Designing a minibinder for a RanBP2-type domain-containing protein

A tryptophan sits on a strand of our target, a RanBP2-type domain-containing protein, and a 69-residue minibinder lays two helices across the surface around it. Every structure and every shift in binding here is computed, and none is confirmed by measurement.

Here is the target: MKVFIGNSPTEAHIVQQQLKNEGILCEVRGEGVYTLRGEVPFDENTLPYVWLIDNKQHVKAKAIIAEWQEQLKADLEKRDWVCPRCNEVNEAQFGACWSCQALAPTEVSPT

And here is the starting binder: SNPYIEAYIIQLIKDLIENTKHLIELLNMAANGDKESGNTPKEIRVMIEDTIEDMIRDIKSIKQLAKQA

Structure prediction before any mutation:
Amino acid sequence: MKVFIGNSPTEAHIVQQQLKNEGILCEVRGEGVYTLRGEVPFDENTLPYVWLIDNKQHVKAKAIIAEWQEQLKADLEKRDWVCPRCNEVNEAQFGACWSCQALAPTEVSPT
Amino acid sequence: SNPYIEAYIIQLIKDLIENTKHLIELLNMAANGDKESGNTPKEIRVMIEDTIEDMIRDIKSIKQLAKQA
């Protein structure tokens, strides 16, 4: 069964590796469709996902993923960002640049 | 039609078949008692519910993608 839907093949493989380190049988599926550009809708139906092979491990797998997501959240709270407009360094919790009030960039396009 | 969409629908159908087989196994464990996994009756019920929800998600995805095939 599908235990994690990644925003990229890299994220799905990271989660797969976390599960494999704990002895969970799983694989990444849906990678081929993710690379199609403009030929299919890119929504949750075409994102790569981690497929649990042994569904008896479901509860353990979900717990490992939840712990990984919590650690990732803690790490992201420490990550500074550089304003694309004025090049000032901003702390991760700032939604807008403290200097020029430009909005924090999404990961789609650096300026 | 787009052959990559059709191939992905086939993968989702294969996923649905795997989940159906697993759902049958879980229902047998709930009815006859679990001998192998060490899961509690509550955990088995959660696994049944989550498997059904994943099957519903697969069916919805197949339906949506079939409109574009």

That tryptophan is Trp51. The binder's first helix meets it along with target Arg29 and Tyr49, while the second runs past target His58, Lys2, Asn45 and Pro41. We compare each mutant with the current lead, initially this starting design, and keep its swaps only if it takes over.

The predicted binding call for E25Q/E43L/D54T is a large loss. In the lead, binder Glu25 pairs with target Lys56, Glu43 rests on target Val59, and Asp54 touches target Met1 and hydrogen-bonds to the backbone of target Lys2. The mutant has no reliable pose, so we cannot tell which missing acid matters.

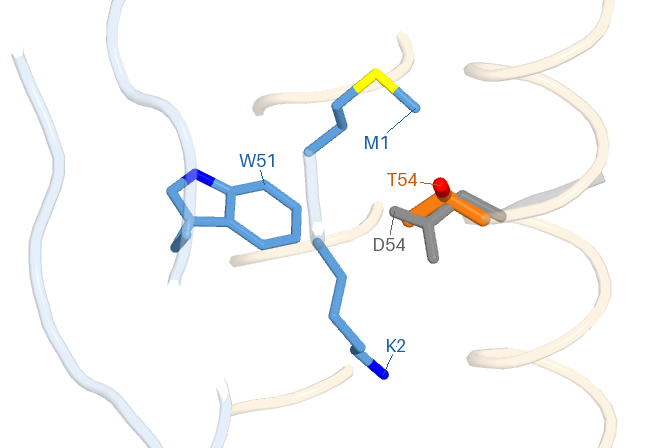
D54T is overlaid on the earlier pose near target Met1, Lys2 and Trp51, with the old side chain gray, the new orange and target residues blue. These views use one predicted model apiece and draw its polar contacts as dashes; the discussion ignores those that don't recur across predictions.

Our model suggests that L12A/E18Q/E43R severely hinders recognition of the target. Binder Glu18 has a salt bridge to target Arg29, which neutral glutamine cannot supply, while binder Leu12 only grazes target Tyr49. The lost charge may contribute, but the mutant's placement is uncertain.

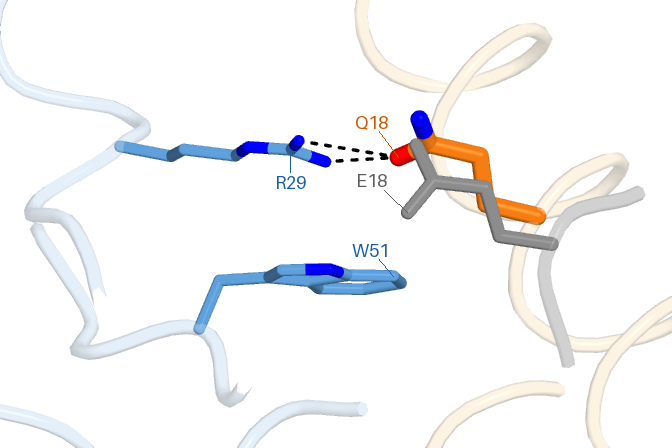
E18Q is shown with target Arg29 and Trp51.

Next we evaluate Y8E/H22L/R45I, which is predicted to bind more weakly than the current lead. It removes binder Tyr8, whose ring lies against target Val33 and Tyr49, and binder His22, which meets target Asn55. Binder Arg45 has no steady partner. No trustworthy pose shows what the replacements do.

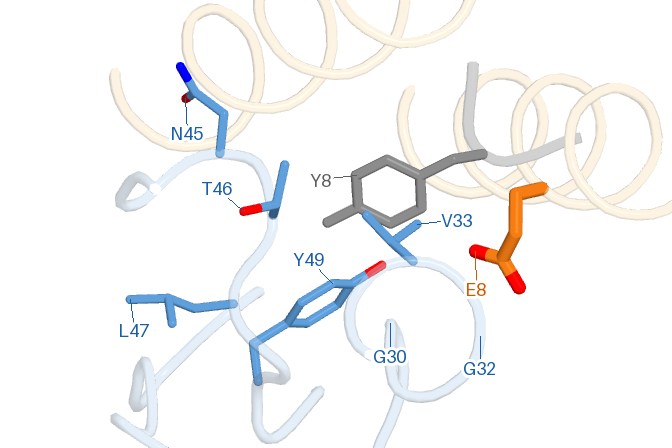
Y8E appears among target Gly30, Val33, Asn45 and Tyr49.

With Y8Q/D15E/H22Y, affinity is expected to increase, and this becomes the current lead. All three swaps lie on the first helix. Binder Gln8 gives up some packing but hydrogen-bonds to target Tyr49. Binder Glu15, one carbon longer than aspartate, keeps the salt bridge to target Arg29 and also reaches Lys2. Binder Tyr22 adds hydrogen bonds to target His58 and the Asn55 backbone. Together these seem to outweigh binder Glu18 losing its polar contacts.

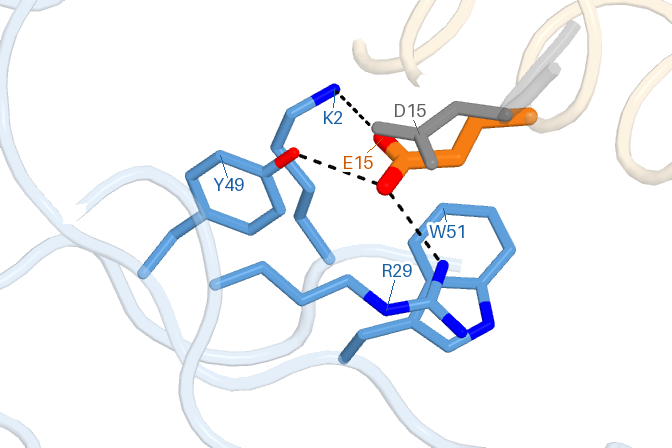
D15E is shown with target Lys2, Arg29, Tyr49 and Trp51.

In the modelled complex, E18Q/N19I/D54H binds far less favorably than the current lead. In that lead, binder Glu18 touches target Trp51, Asn19 touches target Met1, and Asp54 now forms a salt bridge with target Lys2. Histidine cannot replace that negative charge, a plausible cost, though the pose is unresolved.

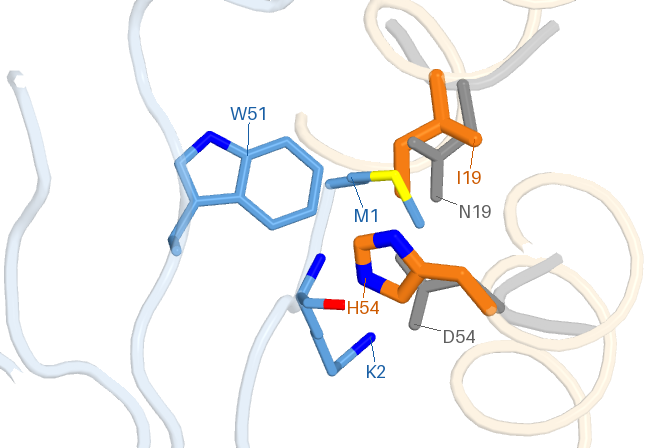
D54H and N19I are overlaid on the earlier pose beside target Met1, Lys2 and Trp51.

Judged against the current lead, D50G/D58E/L65N has a much looser predicted hold. Glycine removes the side chain that binder Asp50 offers target His58, and glutamate lengthens binder Asp58, a partner of target Lys2. Binder Leu65 only brushes target Val33. Without a dependable pose, the cause stays open.

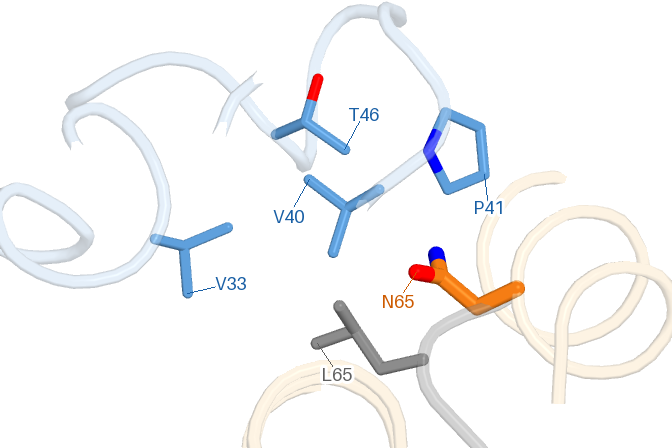
L65N appears near target Val33, Val40, Pro41 and Thr46.

The computed call for L12A/M47R/K60H is a large loss of binding. Binder Leu12 and Lys60 hardly reach the target, but Met47 lies against target His58 and Val59. A charged arginine may suit that packing poorly, although the mutant cannot be placed reliably.

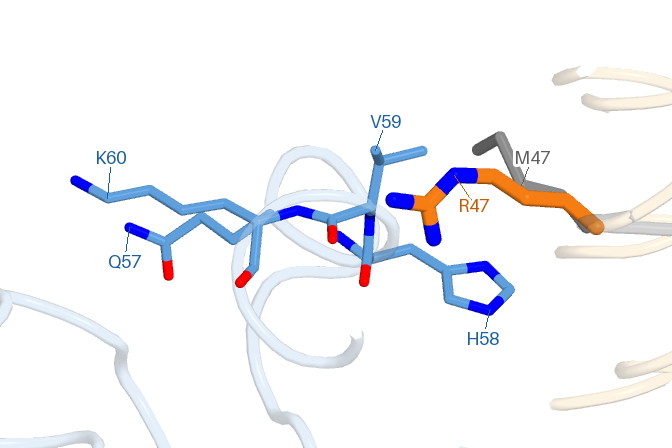
M47R is overlaid on the earlier pose beside target His58 and Val59.

Our model suggests that E15Q/N39S/D54G/K60R greatly hinders recognition. Binder Asn39 and Lys60 are marginal, whereas Glu15 and Asp54 both pair with target Lys2, and Glu15 with target Arg29 too. Removing both charges is the likely problem, though no settled pose confirms it.

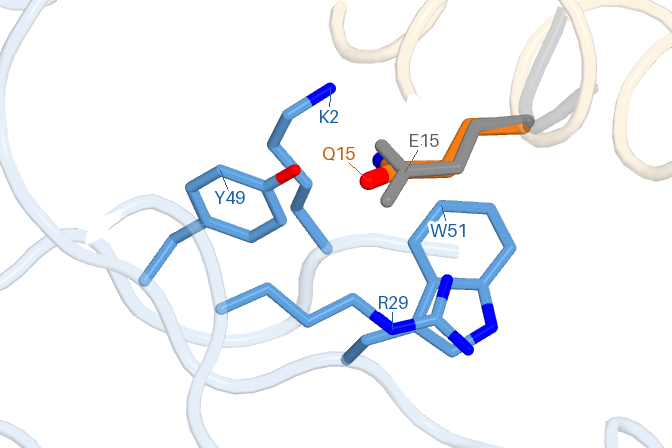
E15Q is overlaid on the earlier pose among target Lys2, Arg29, Tyr49 and Trp51.

We evaluate E15H/D50T/D54W, and it is predicted to bind much more weakly than the current lead. The same two acids leave target Lys2, one replaced by a bulky ring, and the carboxylate facing target His58 goes too. Charge or crowding could be responsible; the new contacts are uncertain.

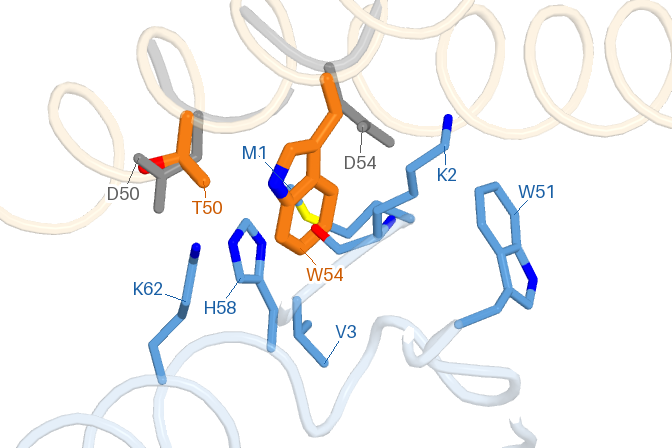
D54W and D50T are overlaid on the earlier pose near target Met1, Lys2, His58 and Lys62.

With N2D/Y4R/I5V/S61K, affinity is expected to fall sharply. Binder Arg4 gains a salt bridge to target Glu39, but Asp2 brings a like charge close to that same glutamate. Binder Lys61 keeps serine's hydrogen bond to the backbone of target Asn45 and loses the one to its side chain. Elsewhere, binder Gln8 and Asp50 lose their hydrogen bonds, so the cost may be widely spread.

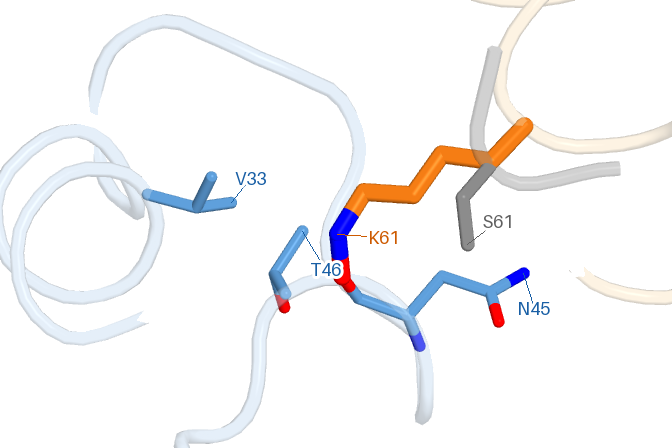
S61K is shown with target Val33, Asn45 and Thr46.

In the modelled complex, L12K/Y22H/D54E/L65I binds far less favorably. Binder Glu54 keeps its charge but has a longer reach, Lys12 puts a positive charge near target Lys2, and His22 shortens the side chain facing target Asn55 and His58. Any could hurt, and no credible pose separates them.

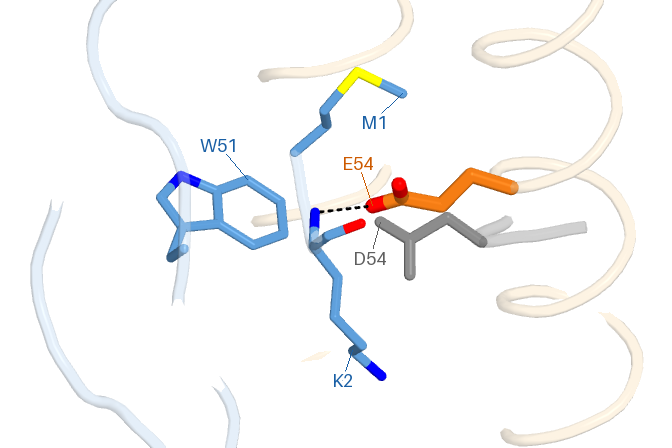
D54E appears beside target Met1, Lys2 and Trp51.

Against the current lead, Q8I/D50N/Q64V has a much looser computed hold. Binder Ile8 still touches target Val33 but cannot hydrogen-bond to Tyr49. Binder Asn50 loses the bond to target His58, and Val64 merely skims target Asn45. Packing alone apparently does not make up for those polar contacts.

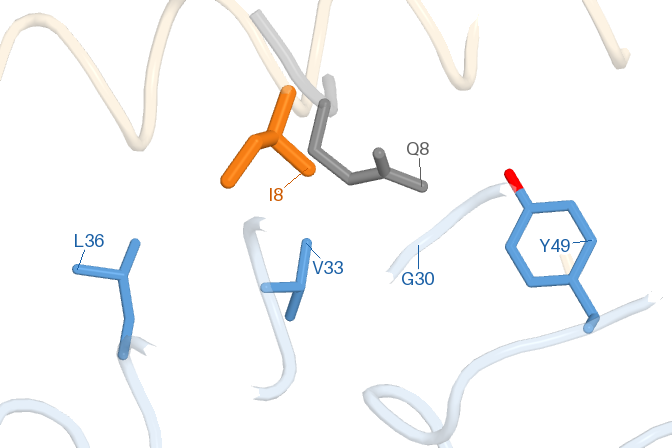
Q8I is shown among target Gly30, Val33, Leu36 and Tyr49.

The predicted binding call for Y4N/N19D/N39Y/Q68F is a gain, and we carry all four swaps forward. Binder Asn4 hydrogen-bonds to the backbone of target Gly32, while Asp19 stays on target Met1. In the binder's loop, Tyr39 reaches target Val59 and the Lys56 backbone. At the second helix's end, Phe68 covers target Pro41 as well as Val40, a nonpolar patch that plausibly suits a ring.

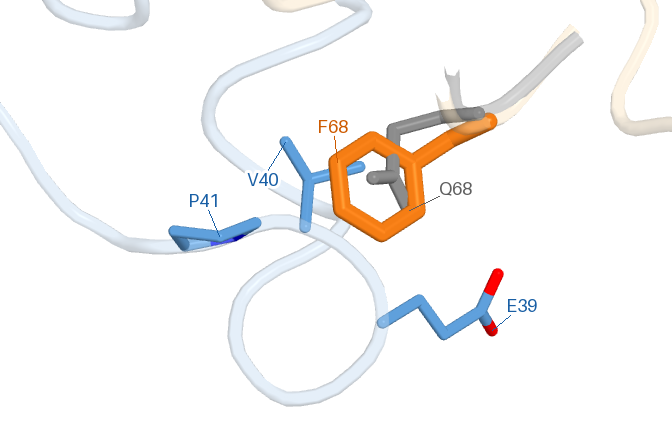
Q68F appears with target Glu39, Val40 and Pro41.

Our model suggests that T51L/D54L/F68N strongly hinders recognition. Binder Leu51 gains packing against target Met1, but Leu54 loses both the salt bridge and the backbone hydrogen bond to target Lys2, and Asn68 leaves target Pro41. The added nonpolar contact seems a poor exchange.

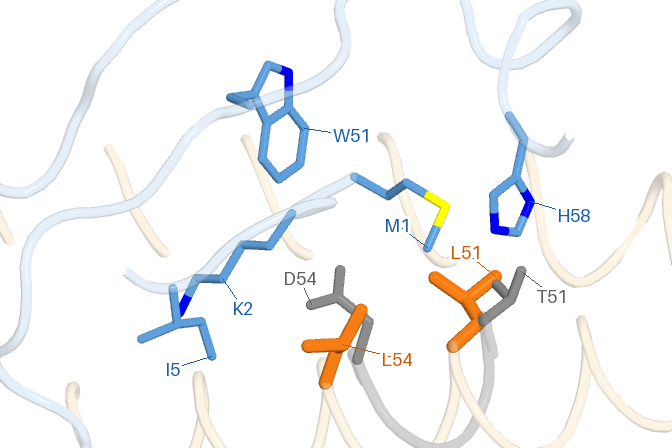
D54L and T51L are shown near target Met1, Lys2, Ile5, Trp51 and His58.

We evaluate Q8R/R57E/Q64A, which is predicted to bind far more weakly than the current lead. Binder Arg8 trades the bond to target Tyr49 for backbone hydrogen bonds. Binder Glu57 faces target Glu44 with a like charge, where arginine bonds to its backbone, and binder Asp54 loses its salt bridge. Binder position 64 stays peripheral, so poorer charge matching is a reasonable suspect.

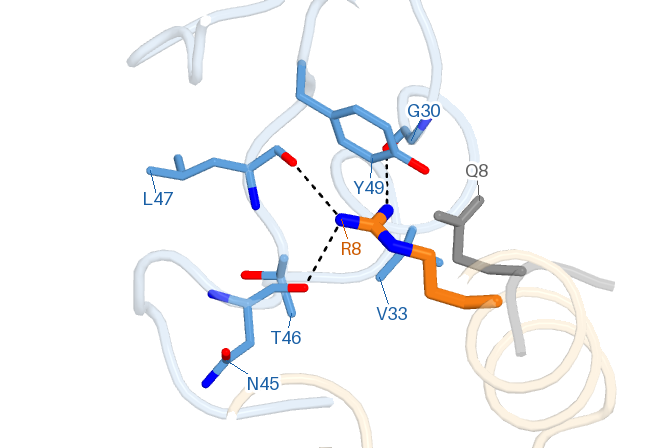
Q8R appears among target Gly30, Val33, Asn45, Leu47 and Tyr49.

With Q11L/Y22H/F68I, affinity is expected to decrease. Binder Leu11 rests on target Arg29 as glutamine does. Binder His22 keeps a hydrogen bond to target His58 but misses the Asn55 backbone, and binder Ile68 loses target Pro41. Both smaller side chains may simply fall short.

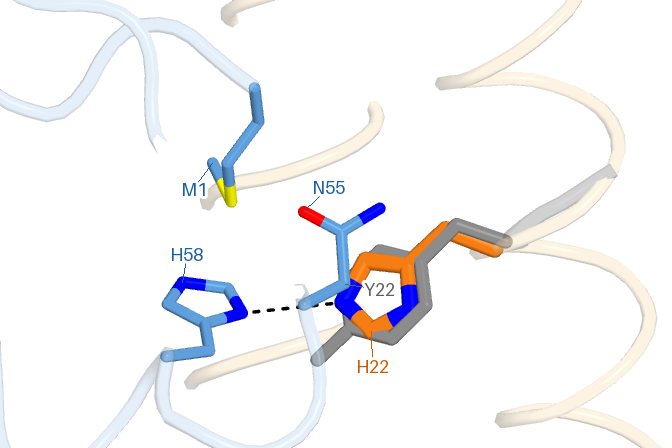
Y22H is shown with target Met1, Asn55 and His58.

In the modelled complex, E15D/D19N/F68Q binds less favorably than the current lead. Each swap restores a starting residue. Binder Asp15 holds target Arg29 but loses the Lys2 bridge and the packing against Tyr49, which may explain the drop. Binder Asn19 adds contact with target Trp51, and Gln68 still touches target Val40 and Pro41.

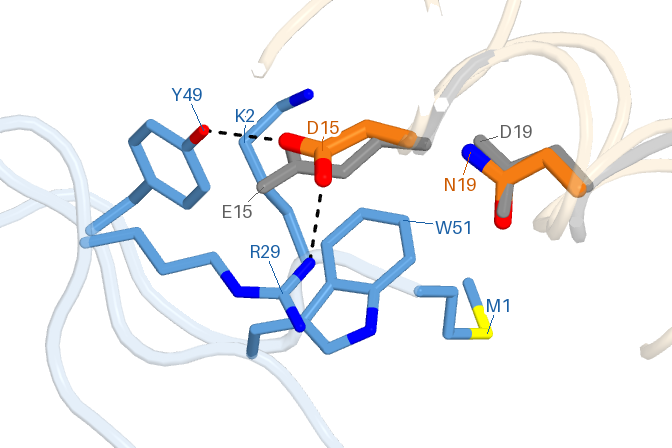
E15D and D19N appear with target Met1, Lys2, Arg29, Tyr49 and Trp51.

Judged against the current lead, D19E/S61T/F68Q has a far looser predicted hold. Binder Glu19 gains a salt bridge to target Lys2 and Thr61 adds target Val33, while Gln68 shifts from target Pro41 toward Glu39. Binder Gln8 also loses its bond to target Tyr49. These mixed changes do not readily explain so large a drop.

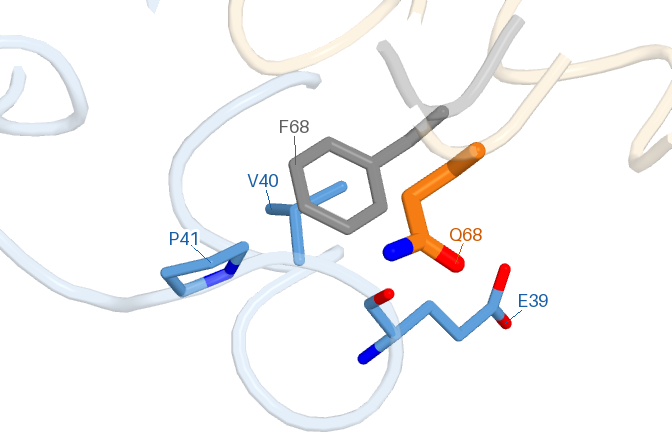
F68Q is shown beside target Glu39, Val40 and Pro41.

The computed binding call for Q11N/L12T/T51V is a gain, making it the current lead. Binder Asn11 trades packing against target Arg29 for a hydrogen bond to Tyr49. Binder Thr12 has no steady contact, and Val51 settles against target Met1, which threonine only grazes. We cannot credit any one swap.

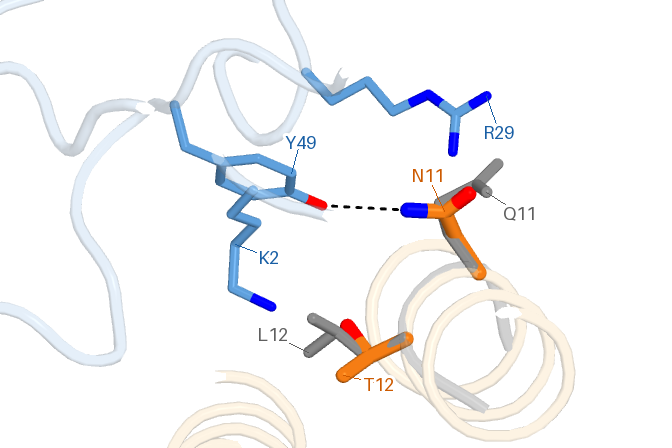
Q11N and L12T appear near target Lys2, Arg29 and Tyr49.

That mutant is our best overall, predicted to bind far better than the start. It carries Y4N/Y8Q/Q11N/L12T/D15E/N19D/H22Y/N39Y/T51V/Q68F.

Here is its sequence: SNPNIEAQIINTIKELIEDTKYLIELLNMAANGDKESGYTPKEIRVMIEDVIEDMIRDIKSIKQLAKFA

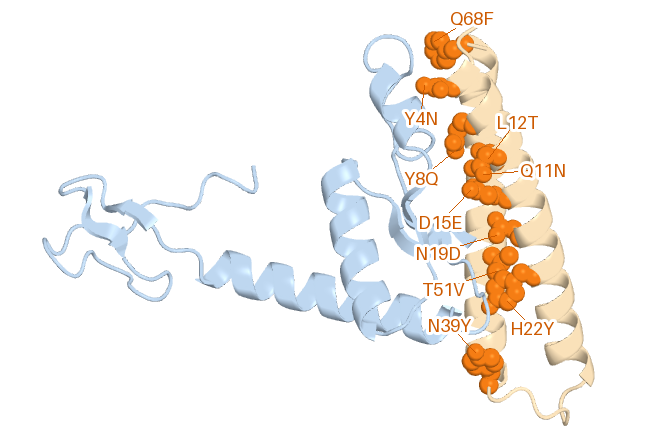
The whole final complex shows the target in pale blue, the binder in pale orange and side chains that differ from the start as orange spheres.

So what does this target want? The swaps always come in groups, so each preference is an inference. The predictions favor acids facing its basic strand residues: binder Glu15 against target Arg29, and binder Asp54 and Asp58 against target Lys2. They favor hydrogen-bonding side chains nearby, with binder Gln8 and Asn11 on target Tyr49, Tyr22 and Asp50 on target His58, and a small Ser61 on target Asn45. They also favor nonpolar packing, with binder Tyr39 and Met47 on target Val59, Val51 on target Met1, and Phe68 across target Val40 and Pro41.

The predictions argue against placing acids beside target Glu39 or Glu44, removing the charge at binder position 15, or shrinking the binder's rings at 22 and 68. Above all, they favor leaving binder Asp50 and Asp54 alone: every mutant that replaces either has much weaker predicted binding, even when the replacement is a close chemical relative.